Engineer: The target is a DUF1330 domain-containing protein from unclassified Paracoccaceae.

Target sequence: MRGVLMKKAYGIVVYESILDEAKLEAYVELAPKAFDKYGAKFLTRGYPSVLKENARNERTVVVEFPSVEQAEAFYESDEYQLALEALGDGAVRSYKICEAF

Starting nanobody: QVQLVESGGGSVQAGGSLRLSCAASGSTSLIEAYGWFRQAPGKEREGVAALNLLNGKTYYANSVKGRFTVSLDNAKNTVYLQMNSLKPEDTALYYCAAVLYLRGDLLSPSTYKYWGQGTQVTVSA

Modelled complex:
């Protein structure tokens, strides 16, 4: 069977607000280990270049993973959960995992 | 988790050139900006040049525009400051700085978390 490819998946993180910068900094120090381990590829990271409708001028991150299974395993990993614990209530954000076409 | 080591400082006559280097190590793939700062005796540390890695843009203090150029060699994790047409007023201790999540003004010292030890540049008349 030739050309069987797993569909990529995207972790899509949209920040609404930063409530505690120290907690965000702690998260930033811890999260890289998890991203590296799970084959994460940043497609965008930063502030929007253009805002439309009700968009906030807050960070948006899109990370590509080899599969939905890897994207979810990353989120549930011990390494990422430690980073999430450090983040705590320091930011309000949404985190979605979407499969590629 | 980032270490920065500057080099390339020295003494030069007015009109001369120097290239400063800043070797970065540690969590370098997550760096979102580099900045060059300087501090002369008795003065506050001031922003000189910066590179925003999220959008690729460079920023310069008015006093150095057209004379100084910031650049990055990503393969070596080394940021450079090429300083041309140097003036005695450029005499200062020059610092490299970096930040992992960029907020605020790229020429403001408060924007940056990681700092090198500095390298002295002395420009004689």
């Amino acid at each position: 069977m030739r050309g069987v490819l797993m569909k990529k998946a995207y972790g899509i993180v949209v920040y609404e607000s930063i409530l505690d910068e120290a907690k965000l900094e702690a998260y930033v120090e811890l999260a890289p280990k998890a991203f590296d381990k799970y084959g994460a590829k940043f497609l965008t990271r930063g502030y929007p270049s253009v805002l439309k409708e009700n968009a906030r001028n807050e960070r948006t991150v899109v990370v590509e993973f080899p599969s939905v299974e890897q994207a979810e395993a990353f989120y549930e990993s011990d390494e990422y959960q430690l980073a999430l614990e450090a983040l705590g209530d320091g930011a309000v954000r949404s985190y979605k995992i979407c499969e590629a076409f | 988790q980032v270490q920065l080591v500057e080099s390339g400082g020295g003494s030069v006559q007015a009109g001369g050139s120097l290239r400063l280097s800043c070797a970065a190590s540690g969590s370098t793939s997550l760096i979102e900006a580099y900045g060059w700062f300087r501090q002369a005796p008795g003065k506050e540390r001031e922003g000189v040049a910066a590179l925003n890695l999220l959008n690729g843009k460079t920023y310069y203090a008015n006093s150095v525009k057209g004379r100084f150029t910031v650049s990055l060699d990503n393969a070596k994790n080394t940021v450079y400051l090429q300083m041309n047409s140097l003036k005695p007023e450029d005499t200062a201790l020059y610092y490299c700085a970096a930040v992992l999540y960029l907020r605020g003004d790229l020429l403001s010292p408060s924007t940056y978390k990681y700092w090198g030890q500095g390298t002295q540049v002395t420009v004689s008349a």

Analyst: All the structures and binding outcomes here are computed predictions rather than measurements.

Engineer: Numbering sequentially along the nanobody, what does Y101K in CDR3 do?

Analyst: It is predicted to diminish binding. The tyrosine rests against the target's L24 and V28, whereas the lysine variant cannot be placed reliably. A charged, flexible side chain is probably a poor cover for those nonpolar residues.

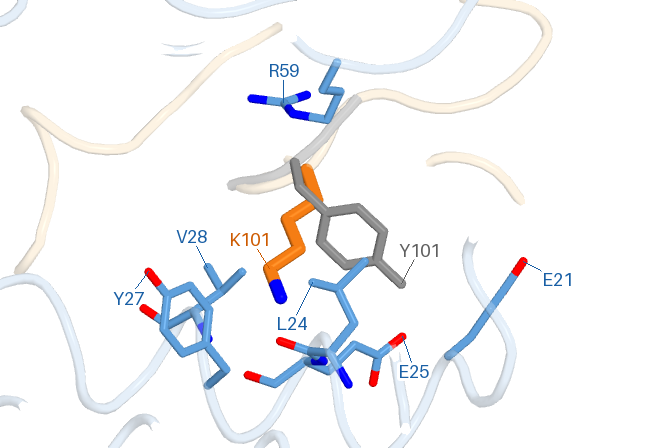
Y101K overlaid on the parent's pose near target L24 and V28, with the old side chain gray, the new one orange and target residues blue. Throughout, dashed lines are the polar contacts of just the one model drawn; the discussion ignores those that don't recur across predictions.

Engineer: What about the uncharged Y101Q?

Analyst: That is also expected to hurt. The binding position is again uncertain, so charge alone seems not to be the problem. Glutamine, like lysine, lacks the broad ring that meets target L24 and V28.

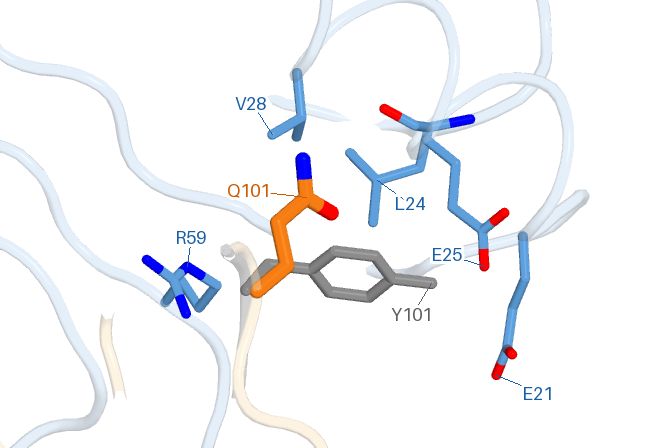
Y101Q overlaid on the parent's pose, with target L24, E25 and V28.

Engineer: How does L53V in CDR2 fare?

Analyst: Predicted binding is essentially unchanged. Neither leucine nor valine keeps in contact with the target, which fits the indifference. The starting design remains the parent.

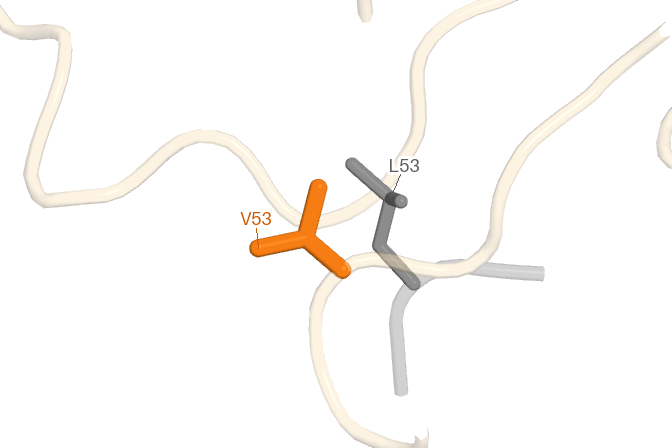
L53V, with no target residue near enough to draw.

Engineer: Suppose we combine L54F in CDR2 with L102Q and R103W in CDR3.

Analyst: Together they are predicted to diminish binding. In the parent, L54 lies against target G46, L102 grazes Y47 and R59, and R103 forms a salt bridge with E21. The variant has no dependable placement. Tryptophan cannot make that salt bridge, but any of the mutations could be responsible.

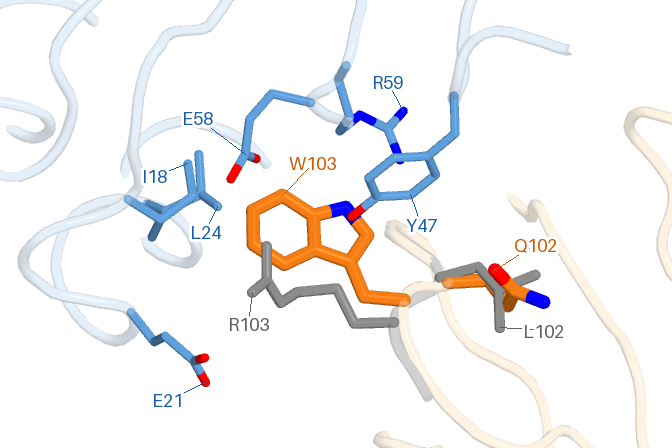
R103W and L102Q overlaid on the parent's pose, near target E21, Y47 and R59.

Engineer: And Y101T?

Analyst: Threonine is expected to hurt, and it leaves the docking uncertain too. It is probably too short to replace the ring over target L24 and V28. Lysine, glutamine and threonine all suggest that this position needs a sizeable nonpolar surface, so Y101 stays.

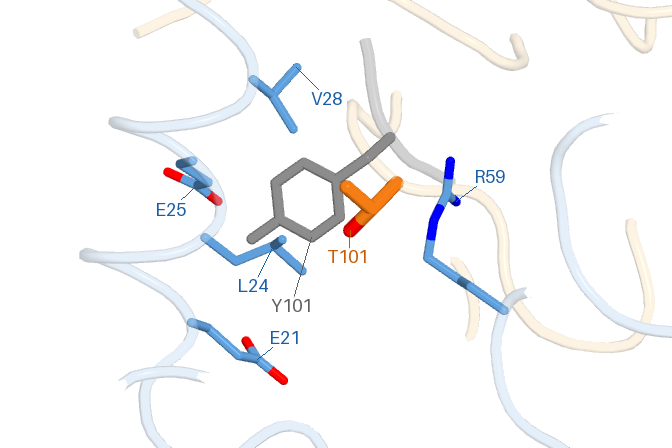
Y101T beside target L24, E25 and V28.

Engineer: What happens next door, with L100Y?

Analyst: This is predicted to boost binding greatly. Leucine reaches only the target's V28, while tyrosine spreads along the helix over V28, E29 and P32. A flat ring suits the exposed carbon surfaces of valine and proline. CDR1 also draws in, with binder L30 gaining contact with target A31 and R45, and binder E32 nestling against R45. This variant becomes the parent.

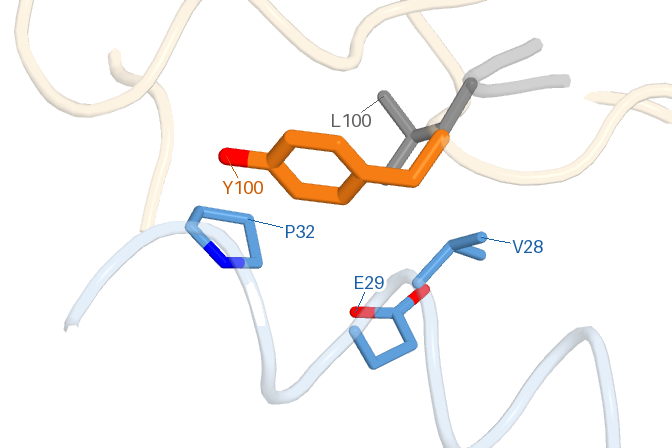
L100Y with target V28, E29 and P32.

Engineer: What about L30F in CDR1?

Analyst: It is expected to help. Leucine already sits among target A31, P32, F35, F42 and R45, a largely hydrophobic patch where helix meets sheet. Phenylalanine keeps those neighbors and reaches V28 as well, though the backbone hydrogen bond to R45 is no longer seen. Fuller coverage of the patch may explain the gain, and F30 is carried forward.

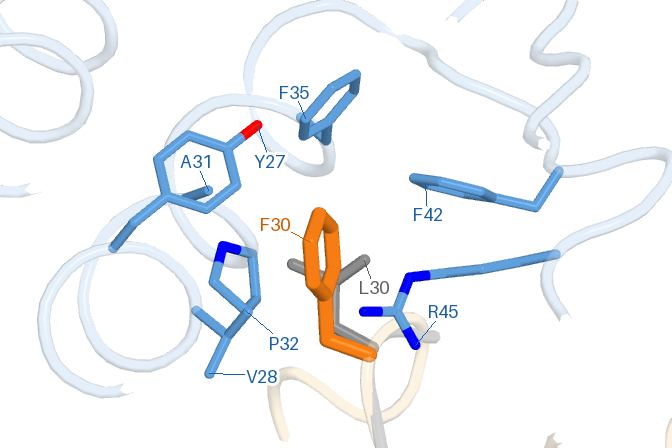
L30F among target V28, A31, P32, F35, F42 and R45.

Engineer: Take S29T, Y100W, L102E and K113Y together.

Analyst: The set is predicted to diminish binding sharply. Binder position 29 loses touch with target F42, and W100 shifts from E29 and P32 toward L24 and E25. Position 102 stays marginal, while Y113 trades a salt bridge with target E29 for contact with E25. Binder Y101 gains contacts, but both other loops lose hydrogen bonds. The damage cannot be assigned to one mutation.

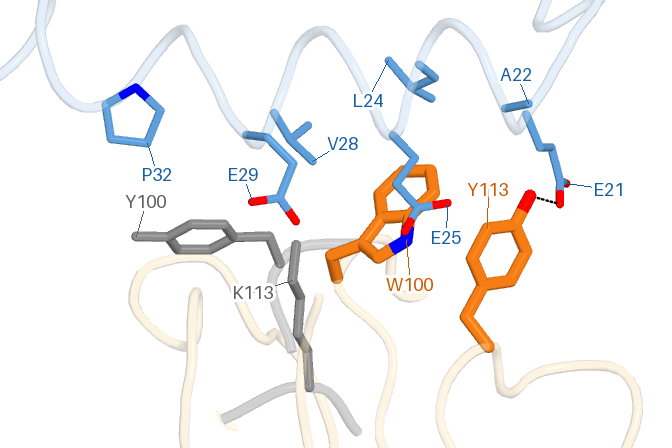
Y100W and K113Y near target L24, E25, V28, E29 and P32.

Engineer: What does R103N do alone?

Analyst: On this parent it is expected to hurt. The arginine lies against target E21 and pairs with E25, while asparagine makes no lasting contact. Being shorter and neutral, it presumably has trouble engaging this acidic stretch of helix.

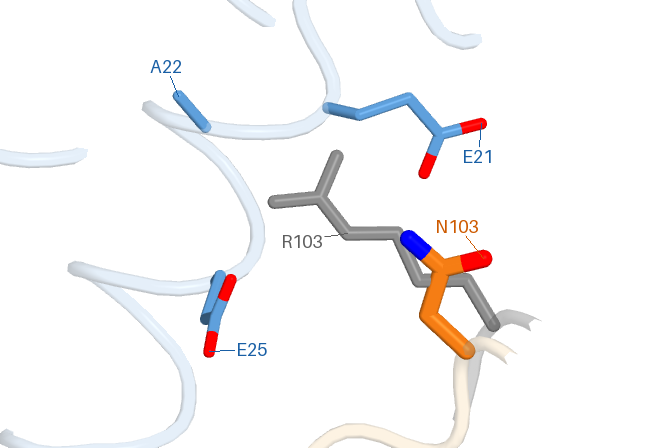
R103N near target E21, A22 and E25.

Engineer: And F30D, N55D, Y100F and R103N in one variant?

Analyst: That is expected to hurt badly. No reliable complex emerges. The parent's N55 only brushes target Y47, but F30, Y100 and R103 all make substantial contacts. Putting aspartate into the hydrophobic patch at target F35 and F42 is a plausible culprit, though it is not isolated. Nor can we judge Y100F by itself.

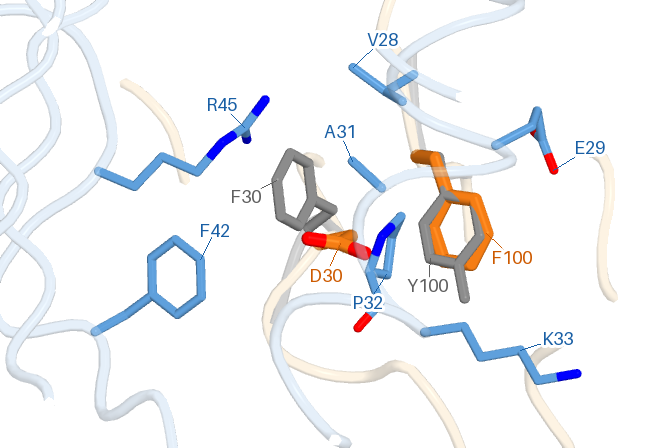
F30D and Y100F overlaid on the parent's pose, near target V28, P32, F42 and R45.

Engineer: How does Y100K compare with the parent?

Analyst: It is predicted to diminish binding greatly. Lysine forms a salt bridge with target E29 but gives up the ring's contact with V28 and P32. In CDR1, S27 loses its hydrogen bond to target D36, and S29 leaves F42. An exposed charge pair apparently cannot make up for that.

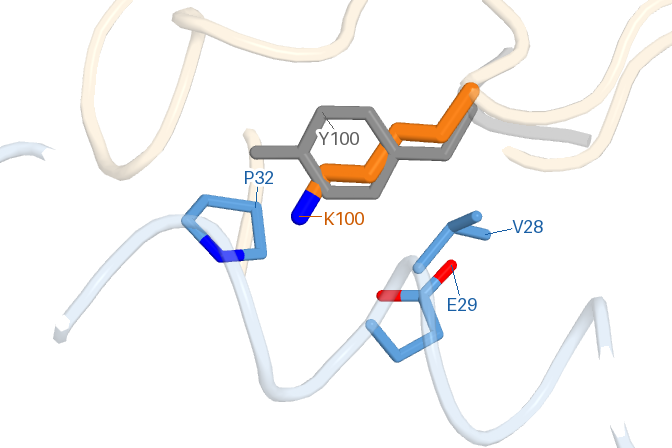
Y100K with target V28, E29 and P32.

Engineer: What about a small nonpolar residue there, Y100V?

Analyst: Valine is expected to hurt, though less severely. It only skims target V28 and E29 and misses P32, which tyrosine covers. Hydrophobicity without reach seems insufficient.

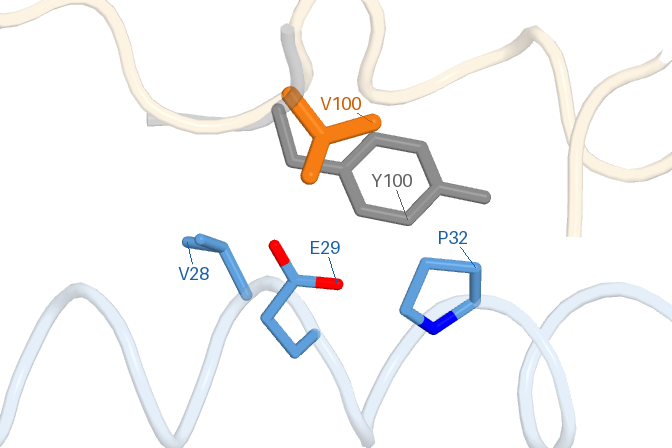
Y100V beside target V28, E29 and P32.

Engineer: And Y100W on its own?

Analyst: The prediction is that it hurts a great deal. Of the tyrosine's partners, tryptophan keeps only target V28. Binder F30 also loses target A31 and R45, and binder S29 loses F42. The bulkier ring may disturb how CDR1 seats, so shape seems to matter as much as aromaticity. Y100 is retained.

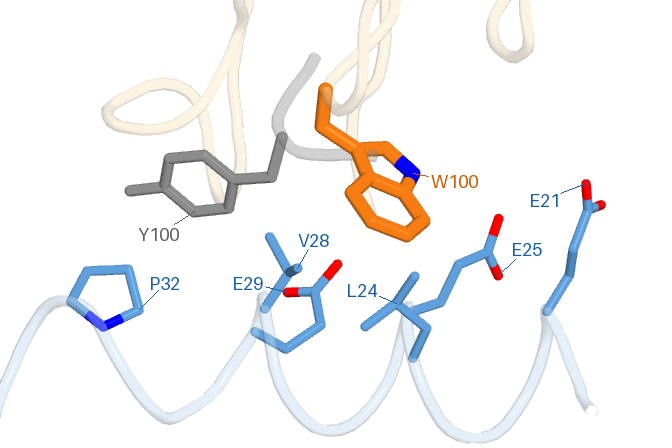
Y100W near target L24, V28, E29 and P32.

Engineer: What does S27R in CDR1 do?

Analyst: It is predicted to diminish binding. Serine touches target P32 and hydrogen-bonds to D36. Arginine keeps P32, adds K33 and forms a salt bridge with D36, so the contacts alone don't explain the decline. The nearby positive charge of K33, or the cost of immobilizing a long side chain, might contribute.

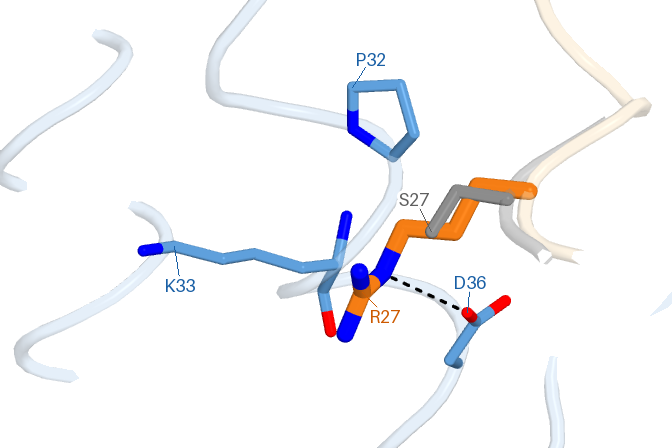
S27R with target P32, K33 and D36.

Engineer: Consider S29V, F30W, E32Y and Y100V together.

Analyst: They are expected to hurt severely. The variant finds no trustworthy position on the target. It alters the residues facing target F42 and P32 and removes binder E32's salt bridges with R45 and R59. Y100V is unfavorable alone, but the shares of the other mutations are unknown.

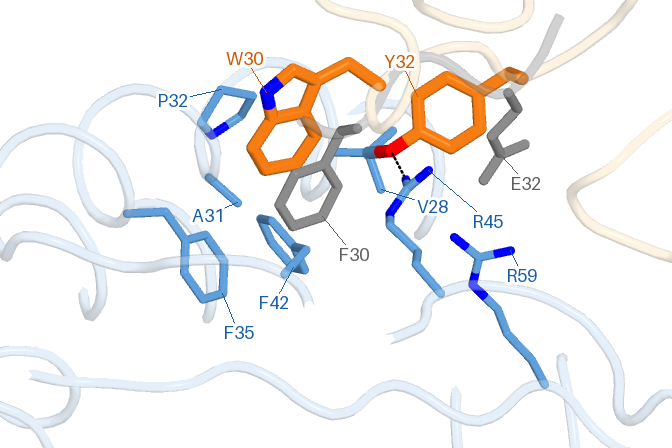
F30W and E32Y near target F35, F42, R45 and R59.

Engineer: What about S27F with L54T and N55D?

Analyst: This combination is predicted to boost binding. F27 gives up the hydrogen bond to target D36 and lies against P32, F35 and F42, extending the cover over the hydrophobic patch. CDR2 loosens: T54 still touches target Y47 but loses the backbone hydrogen bond there and the contact with R59, and D55 makes no persistent contact. F27 is a tempting explanation, but it isn't tested alone. All three mutations enter the parent.

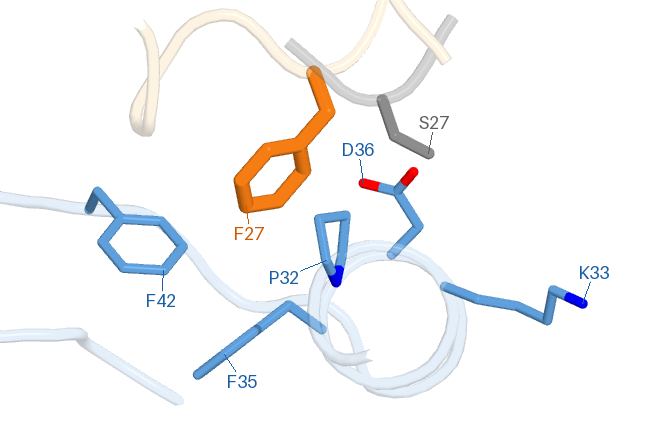
S27F with target P32, F35, D36 and F42.

Engineer: How do F30M, L53V, R103N and L106P fare as a group?

Analyst: They are expected to help. Methionine keeps target P32, F35, F42 and R45, lets go of V28 and A31, and regains the backbone hydrogen bond to R45. Binder S29 picks up target K41 and a hydrogen bond to the backbone of F42, while Y100 loses V28 and E29. N103 replaces the salt bridge to target E25 with a hydrogen bond, and positions 53 and 106 remain out of contact.

CDR1 may sit better against the sheet, but no single mutation can take the credit. R103N is unfavorable alone on an earlier parent, so it may be tolerated here or simply outweighed. The whole group is carried forward.

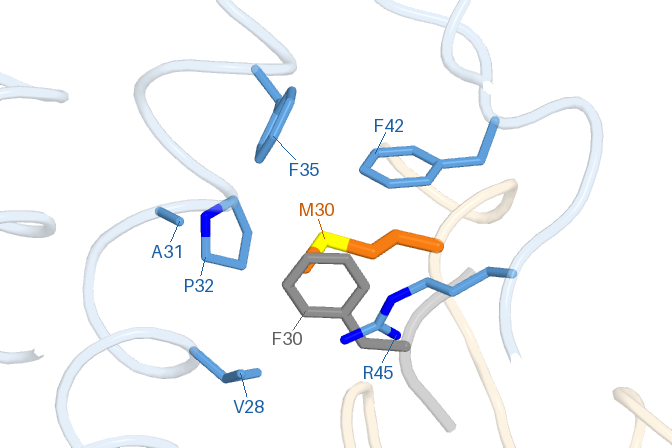
F30M among target P32, F35, F42 and R45.

Engineer: And F27Y?

Analyst: The added hydroxyl is predicted to diminish binding. Tyrosine keeps phenylalanine's contacts with target P32, F35, D36 and F42 and adds a hydrogen bond to the backbone of A40. However, binder S29 loses its contact with target K41 and F42, and K113 loses its salt bridge with E29. Accommodating the hydroxyl may shift the binder at a cost greater than the new bond's worth. F27 stays.

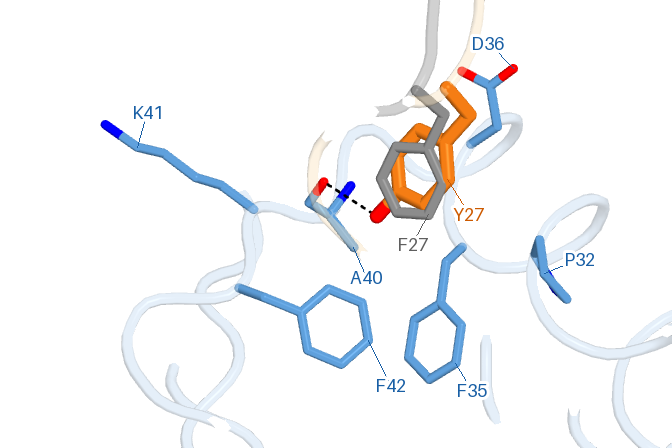
F27Y with target P32, F35, D36, A40 and F42.

Engineer: Which design comes out best overall?

Analyst: It is the parent carrying S27F, L30M, L53V, L54T, N55D, L100Y, R103N and L106P. It is predicted to bind far better than the starting design, with a confidently modelled interface.

Its sequence: QVQLVESGGGSVQAGGSLRLSCAASGFTSMIEAYGWFRQAPGKEREGVAALNVTDGKTYYANSVKGRFTVSLDNAKNTVYLQMNSLKPEDTALYYCAAVYYLNGDPLSPSTYKYWGQGTQVTVSA

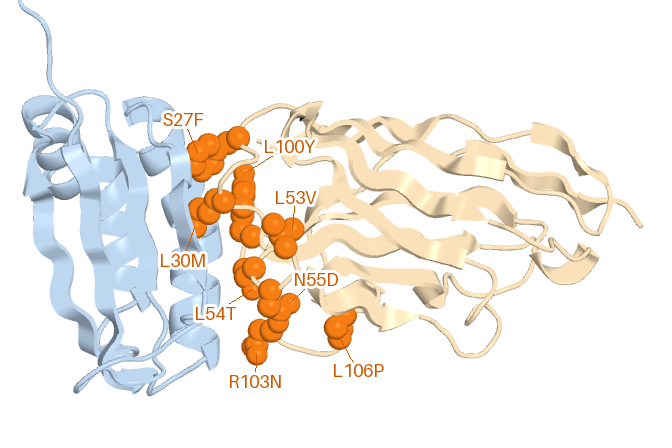
The final complex, with the target pale blue, the binder pale orange and the side chains that differ from the start as orange spheres.

Engineer: So what does this target want from a binder?

Analyst: The predictions favor covering its hydrophobic patch at P32, F35 and F42 with CDR1. That means phenylalanine rather than tyrosine at binder position 27, and a large nonpolar residue such as methionine or phenylalanine at 30. Between them, the small S29 meets the target's strand and hydrogen-bonds to its backbone.

In CDR3, they favor tyrosine at both 100 and 101. Y100 gives the clearest single gain and ends up against target P32, with a backbone hydrogen bond to R45. Y101 covers target L24 and V28 and hydrogen-bonds to E21.

Around these, the best design pairs binder E32 with target R45 and R59, K113 with target E29, and N103 with target E25, although arginine does better at 103 in the only direct comparison.

The predictions argue against lysine, valine or tryptophan at 100, lysine, glutamine or threonine at 101, and arginine at 27. On this surface, a new salt bridge or hydrogen bond is not expected to help when it comes at the cost of well-fitted nonpolar contact.